The target is the thiol:disulfide interchange protein of Enterobacteriaceae.

Target sequence: MLKKMLLPLLCCLLAMNTLTAAQAAQAAQAAQAAQAAQAQEGRHYTQLAKPVQDAADVVEFFSFYCPPCAAFAGRYGVTSAVEKVLPADTRIVKYHVSSMGAFGEALTEAWSVARALGVESQVEIPLFRAVQEKRSIKSKADIRQVFIDAGVPAEQYDSAINSLVVRAMTATQIQAAEEFGVTGTPSFFVKGKYLIRNGGIESMTEEGYGSAFSEIVRDLLQKKQA

Starting minibinder sequence: SLTFEQLKTKNAKEAREKFKKIIKQLLAEGYDEAADDLEEILAFVKELEDNDDDSDSSKLEIIEILFRAVIEMVDAAQQ

Folding the sequences together gives this model.
């Protein structure tokens, strides 16, 4: 009598175990997908030893001499993807580093002009092309010509580049690169303390890379500070 | 002396009013060259108010850069 009841109970336990295993596999896949979206120290980012006080929420450093920076601005659309997923009150800034190439400092100054005039979208890709594809930047006058060819009036460029405002913005970019300890580009700093590891962010497509990158930035922005 | 907290602002209109007060004070104290430099900054901040394409983040970052420059200019003038 006891053996007959034990056998049906064992079959029910085995059947429940198989159903529970399938539910556990689905839960593990969902947890794995959720964990894949969460920023992981060492994989997706590292932490600065000296946090930068009063930093913008997101700071990007780039150079017009930097080939992967051109990909970030163009094919990957990383800066645009990051801007689209963040709250409108999020402080996002993009600084040019002066340390790369013969005209690194002059291009930092030119980036200040672009920001002061609000013409970043008109000149960013043309400047990348002039530096990396055309290799046409041999003087400050060649940088100026890129702005003119992009539709920026010459008198506006000349007034801006000689201004106190551009001088202050240029000094800020140079000082920021030192303060953040920038050693490579492109680099993204979040909350003045998290340095994103670009190579730790994976995507099946170039279009998906910007979105994957922006999710890591958003997760780090929501992270509680110590 | 001026501090960043005294100059911190929510928008370009508030920033413009703070720059006007600083300019008046610099002129009253005889720092005419610093006041002239701040008039250039004031003119730029007025242009930021008129630009519809700037994000609030980008505009505020530029204004904060200019406030730090103003602090340095005032400190230099007083030394």
């Amino acid at each position: 009598m006891l053996k007959k009841m034990l056998l049906p109970l064992l079959c029910c336990l085995l059947a429940m175990n198989t159903l529970t295993a399938a539910q556990a596999a689905q839960a593990a896949q969902a947890a794995q997908a959720a964990q894949a979206a969460q920023a992981q120290e060492g994989r997706h980012y590292t932490q600065l030893a000296k946090p930068v006080q009063d930093a913008a929420d997101v700071v990007e450093f780039f150079s017009f001499y930097c080939p992967p920076c051109a990909a970030f601005a163009g094919r990957y659309g990383v800066t645009s993807a990051v801007e689209k997923v963040l709250p409108a009150d999020t402080r996002i800034v993009k600084y040019h580093v002066s340390s790369m190439g013969a005209f690194g400092e002059a291009l930092t100054e030119a980036w200040s002009v672009a920001r002061a005039l609000g013409v970043e979208s008109q000149v960013e890709i043309p400047l990348f092309r002039a530096v990396q594809e055309k290799r046409s930047i041999k003087s400050k006058a060649d940088i100026r010509q890129v702005f003119i060819d992009a539709g920026v009036p010459a008198e506006q460029y000349d007034s801006a580049i000689n201004s106190l405002v551009v001088r202050a913005m240029t000094a800020t970019q140079i000082q920021a690169a030192e303060e953040f300890g920038v050693t490579g580009t492109p680099s993204f700093f979040v909350k003045g303390k998290y340095l994103i590891r670009n190579g730790g962010i994976e995507s099946m497509t170039e279009e998906g890379y910007g979105s994957a990158f922006s999710e890591i930035v958003r997760d780090l922005l929501q992270k509680k500070q110590a | 002396s001026l501090t960043f907290e005294q100059l911190k602002t929510k928008n370009a209109k508030e920033a413009r009013e703070k720059f006007k007060k600083i300019i008046k004070q610099l002129l009253a104290e005889g720092y005419d060259e610093a006041a002239d430099d701040l008039e250039e900054i004031l003119a730029f901040v007025k242009e930021l108010e008129d630009n519809d394409d700037d994000s609030d983040s980008s505009k505020l970052e530029i204004i904060e850069i200019l406030f730090r420059a103003v602090i340095e200019m005032v400190d230099a003038a007083q030394q």

All structures are computed models of the binder with its target, and all binding outcomes are predictions drawn from them, not measurements.

## Mutant 1: E61->D + I65->W

Both replacements lie in binder helix 3. E61 forms a salt bridge with target R91, touches V93 and hydrogen bonds to Y95, while I65 rests against target A168, M169 and T172. The calculation strongly disfavors the pair and yields no reliable complex. Aspartate may be too short or tryptophan too bulky, but their effects cannot be separated.

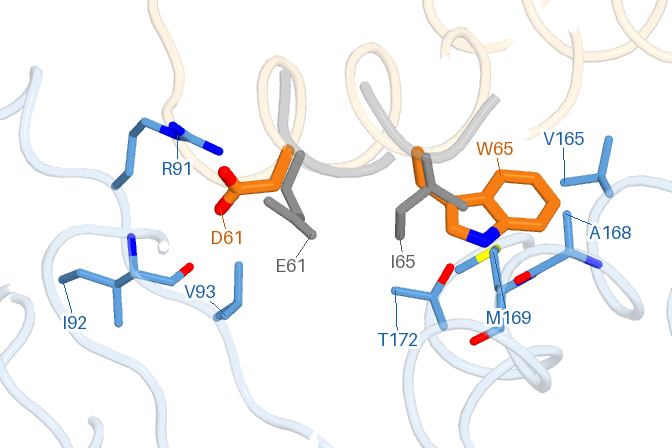
E61->D + I65->W near target R91, M169 and T172, with old side chains gray, new ones orange and target residues blue. The close-ups each come from a single predicted structure, whose polar contacts are dashed; the text follows the consensus of the predictions, so the two can differ.

## Mutant 2: E61->W

Tryptophan alone replaces the glutamate that meets target R91, V93 and Y95. This is predicted to be highly deleterious, and the binder cannot be placed with confidence. A large, neutral ring is probably a poor substitute for a carboxylate among these polar partners.

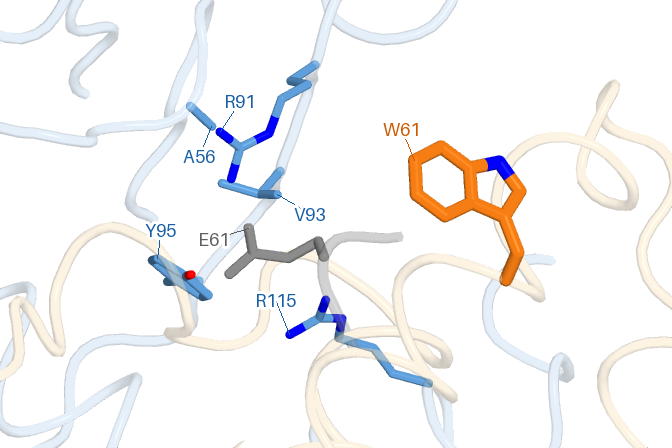
E61->W beside target R91, V93, Y95 and R115.

## Mutant 3: F44->L + S57->T

F44, in binder helix 2, lies against target A116 and V165. S57, in helix 3, touches target R91 and hydrogen bonds to the backbone of T90 and I92. The mutant is heavily disfavored, with no dependable binding mode. Leucine may cover the nonpolar patch less well, or threonine's methyl group may crowd the target backbone.

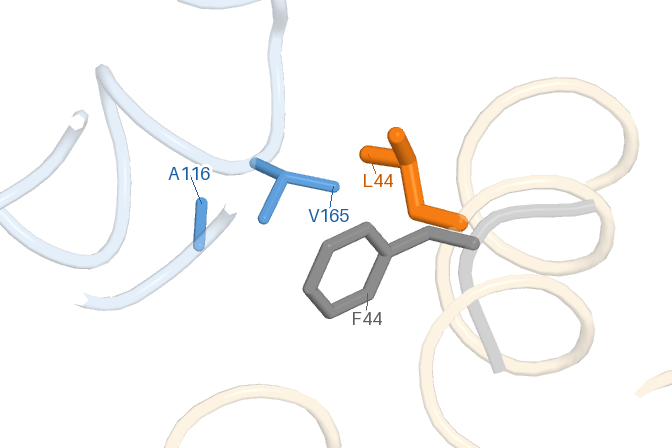
F44->L with target A116 and V165.

## Mutant 4: E61->Y

Binder E61, the partner of target R91, V93 and Y95, now becomes tyrosine. A strongly deleterious effect is predicted, and the binder's position is uncertain. Together with the tryptophan result, this suggests that aromatic bulk suits the site poorly, even with a hydroxyl group attached.

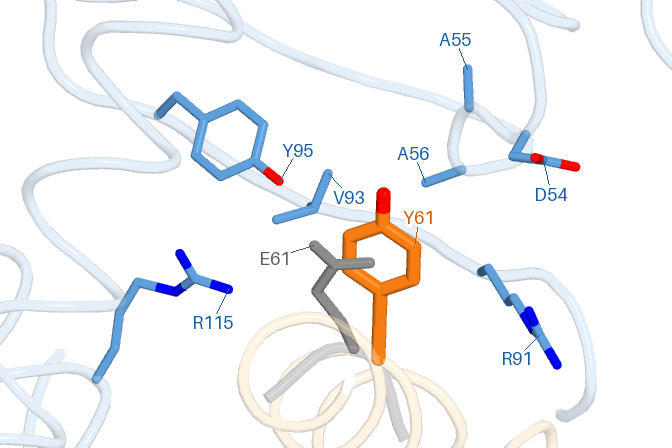
E61->Y among target D54, R91, Y95 and R115.

## Mutant 5: E40->W + I65->F

E40, in binder helix 2, contacts target S163 and L164 and hydrogen bonds to the latter's backbone. Binder I65 faces target A168, M169 and T172. The calculation disfavors this combination by a wide margin and finds no convincing arrangement. Losing the hydrogen bond acceptor or introducing either ring could be responsible.

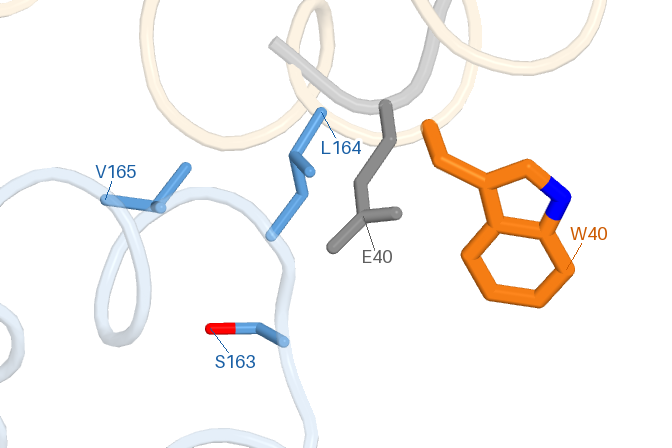
E40->W next to target S163, L164 and V165.

## Mutant 6: I65->R

Arginine replaces the isoleucine lying on target A168, M169 and T172. The change is predicted to be severely deleterious, leaving no trustworthy model of the contacts. Target R115 is nearby, so a long, positive side chain plausibly suffers both repulsion and crowding.

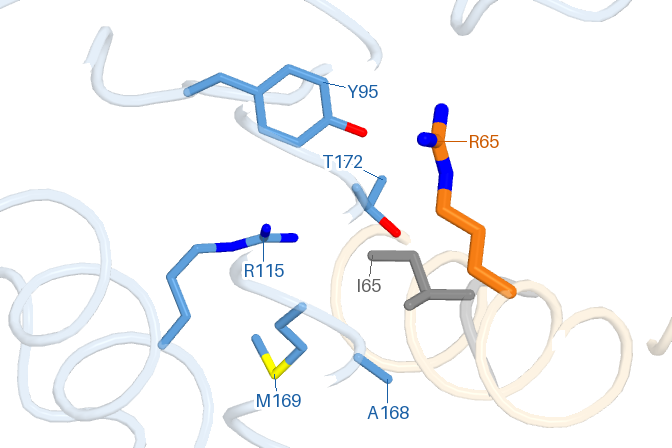
I65->R near target Y95, R115, M169 and T172.

## Mutant 7: D54->I

The parent sequence is still the starting design, whose loop residue D54 only grazes target G118. Isoleucine here is strongly favored by the calculation, and this mutant becomes the parent sequence.

I54 settles against G118, and binder N51 gains a hydrogen bond to the backbone of target L117, although binder E61 loses touch with target V93 and Y95. Glycine leaves its backbone accessible, and a nonpolar side chain can probably cover it more cheaply than a carboxylate, which must shed tightly held water.

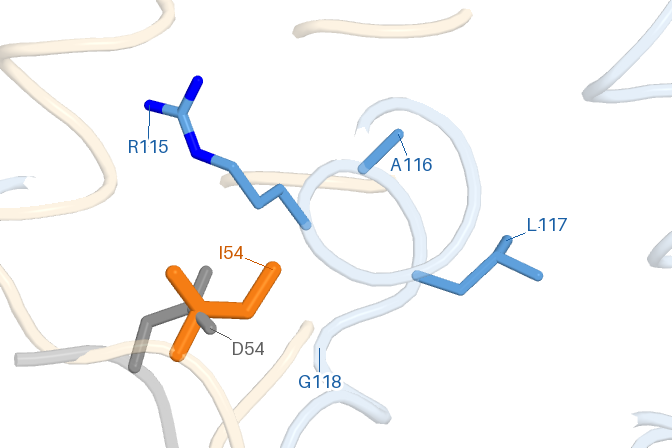
D54->I beside target A116, L117 and G118.

## Mutant 8: Q6->E + E72->Q

Neither Q6, in a binder loop, nor E72, in helix 3, contacts the target consistently. The exchange is predicted to be essentially neutral and is not retained. The new side chains also lack stable partners on the target, which likely explains the indifference.

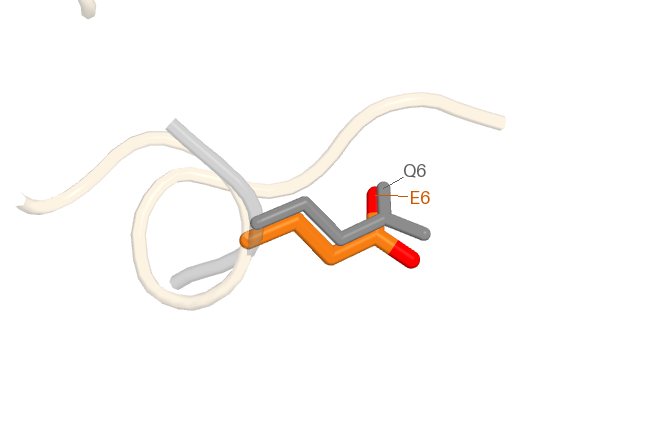
Q6->E, with no target residue near enough to be drawn.

## Mutant 9: I62->L

In the parent sequence, I62 of helix 3 sits against target M169. Its isomer leucine is sharply disfavored. L62 still meets M169, so the contacts do not explain the result, though the shape of isoleucine's branched side chain may matter.

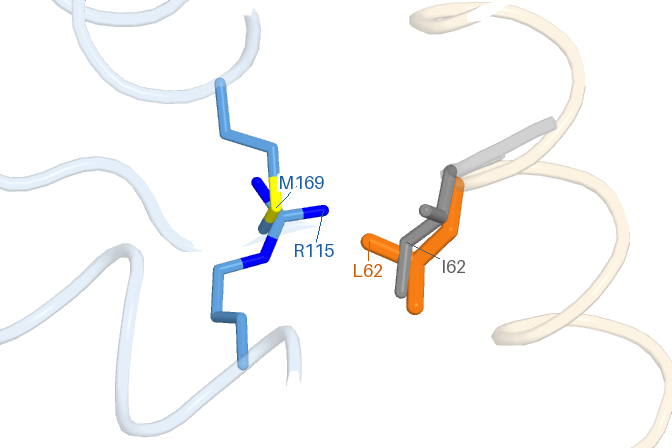
I62->L with target R115 and M169.

## Mutant 10: E61->N + E72->K

Binder E61 lies against target R91 in a salt bridge, whereas E72 has no lasting partner. Together, the replacements are predicted to be very deleterious. N61 hydrogen bonds to R91 and K72 pairs with target E179, but the binder shifts, losing its contacts from N51, I54 and I62 to target L117, G118 and M169. The new salt bridge may draw it out of a better position, although neither replacement is tested alone.

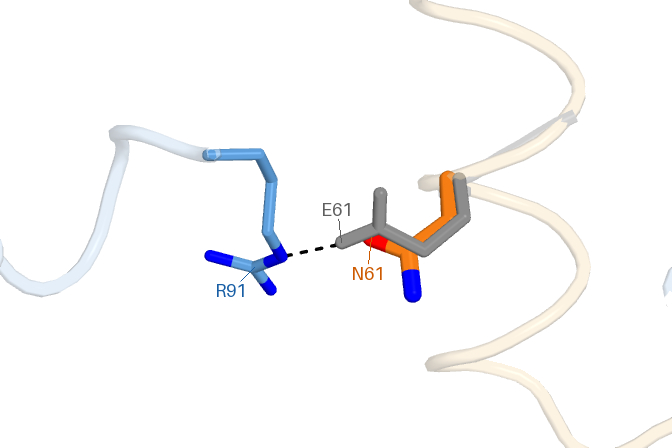
E61->N beside target R91.

## Mutant 11: F44->Y + I54->L

Binder F44 covers target A116 and V165, and I54 covers target G118. The calculation weighs heavily against this pair. Both new residues preserve those contacts, and Y44 adds a hydrogen bond to the A116 backbone, so the contacts offer no clear cause. Partial burial of the hydroxyl or an altered loop shape might carry a cost.

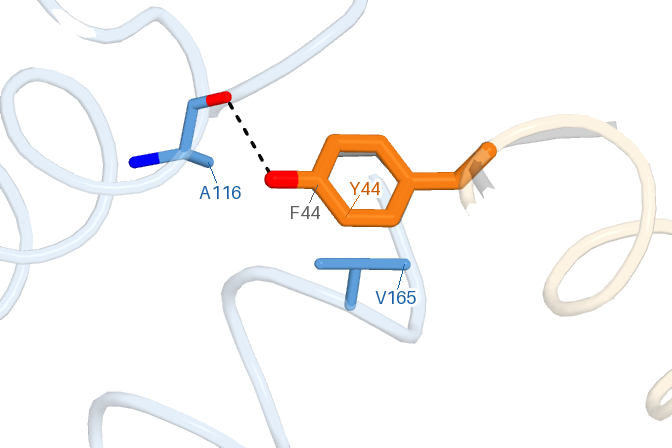
F44->Y against target A116 and V165.

## Mutant 12: D53->K + S58->Q

Binder loop residue D53 just brushes target G118, and S58 in helix 3 makes no persistent contact. This mutant is predicted to be beneficial, and both replacements join I54 in the parent sequence. K53 now rests on G118, while Q58 hydrogen bonds to the backbone of target I92. Greater reach probably helps, but either replacement could account for the gain.

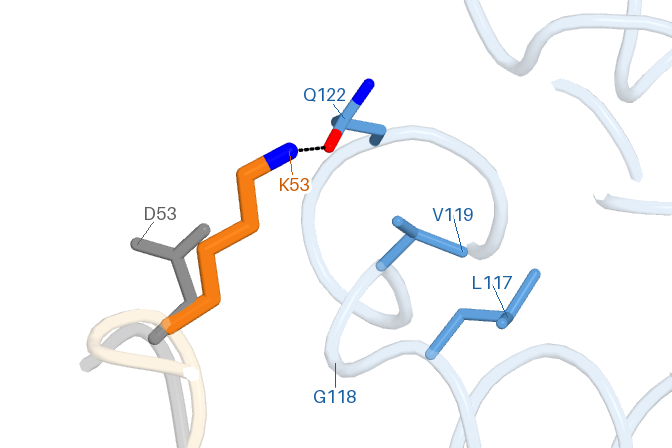
D53->K near target L117, G118, V119 and Q122.

## Mutant 13: Q58->Y + I62->T

These helix 3 replacements alter the glutamine bonded to target I92 and the isoleucine touching target M169. They are strongly disfavored. In a shifted complex, Y58 hydrogen bonds to target E120, both new residues engage target R115, and the binder loop releases target L117 and G118. The added polar contacts apparently fail to repay those lost.

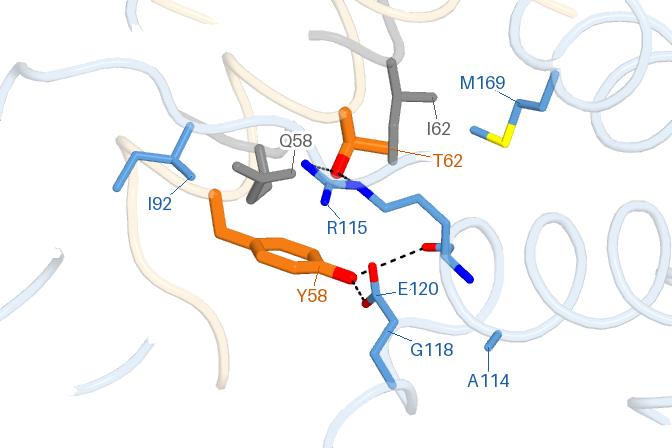
Q58->Y + I62->T among target I92, R115, E120 and M169.

## Mutant 14: K53->E + E61->D

One replacement reverses the charge of K53, which touches target G118, and the other shortens the acid paired with target R91. The predicted effect is highly deleterious. D61 keeps the salt bridge, but E53 has no stable contact, and the binder moves, breaking hydrogen bonds to the target backbone at T90, I92 and L117. An acid may be unwelcome beside G118, or the shorter salt bridge may displace helix 3.

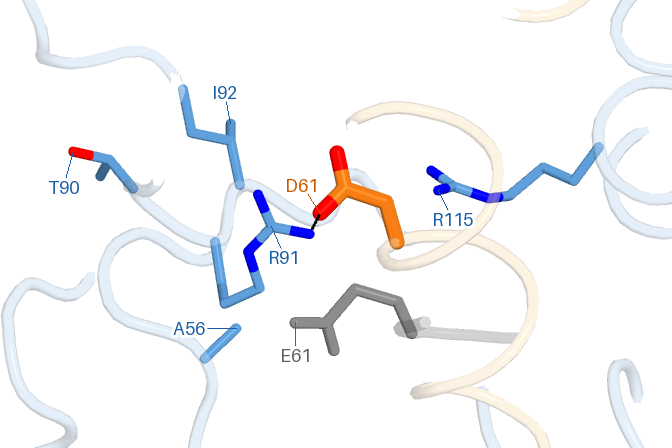
E61->D with target T90, R91, I92 and R115.

## Mutant 15: E61->N + I65->E

In the parent sequence, E61 pairs with target R91, and I65 contacts target A168, M169 and T172. The calculation favors this mutant, and both replacements are kept.

N61 hydrogen bonds to target R91 and the I92 backbone. E65 forms a salt bridge with target R115 and hydrogen bonds to Y95 and, through its own backbone, T172. Binder R68 also gains a hydrogen bond to target Q175, while binder S57 loses its bond to target T90. Charge complementarity with R115 would fit both this result and that of I65->R. N61 also occurs in a disfavored mutant, so its value may depend on context.

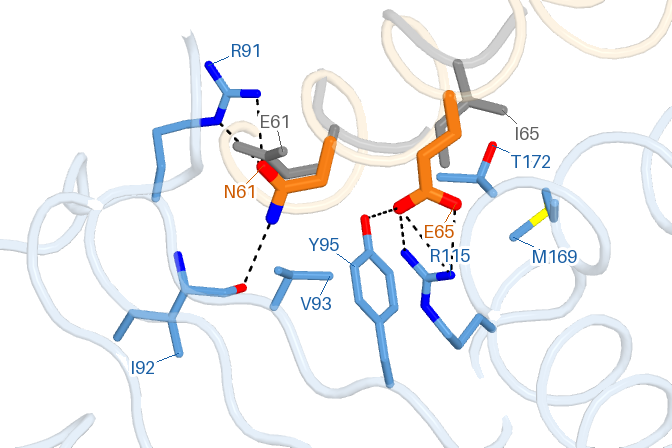
E61->N + I65->E amid target R91, I92, Y95, R115 and T172.

## What the predictions favor

The best design carries D53->K + D54->I + S58->Q + E61->N + I65->E. It is strongly favored over the starting design, and its interface is modeled with confidence.

Final sequence: SLTFEQLKTKNAKEAREKFKKIIKQLLAEGYDEAADDLEEILAFVKELEDNDKISDSQKLNIIEELFRAVIEMVDAAQQ

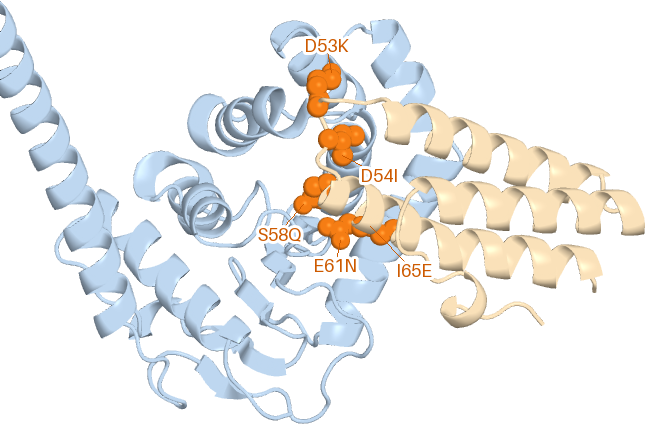
The whole final complex, with the target pale blue, the binder pale orange and side chains that differ from the start as orange spheres.

The predictions favor a nonpolar center bordered by polar contacts. Binder F44 covers target A116 and V165, and binder I62 meets target M169. Binder I41, L66 and M73, which were not varied, add packing on target L164 and V165. Beside target G118, the binder loop does better with isoleucine than aspartate at 54, and with lysine at 53 when accompanied by glutamine at 58.

On helix 3, the preferred side chains are polar: Q58 reaches the target backbone at I92, while N61 and E65 together serve target R91, Y95 and R115, and binder E64 maintains a salt bridge to R91. The calculations argue against aromatics at 61, arginine at 65 and leucine at 62. Evidence from paired replacements also cautions against aromatics at 65, aspartate at 61, replacing F44, and gaining polar contacts at the expense of the loop's hold on target L117 and G118.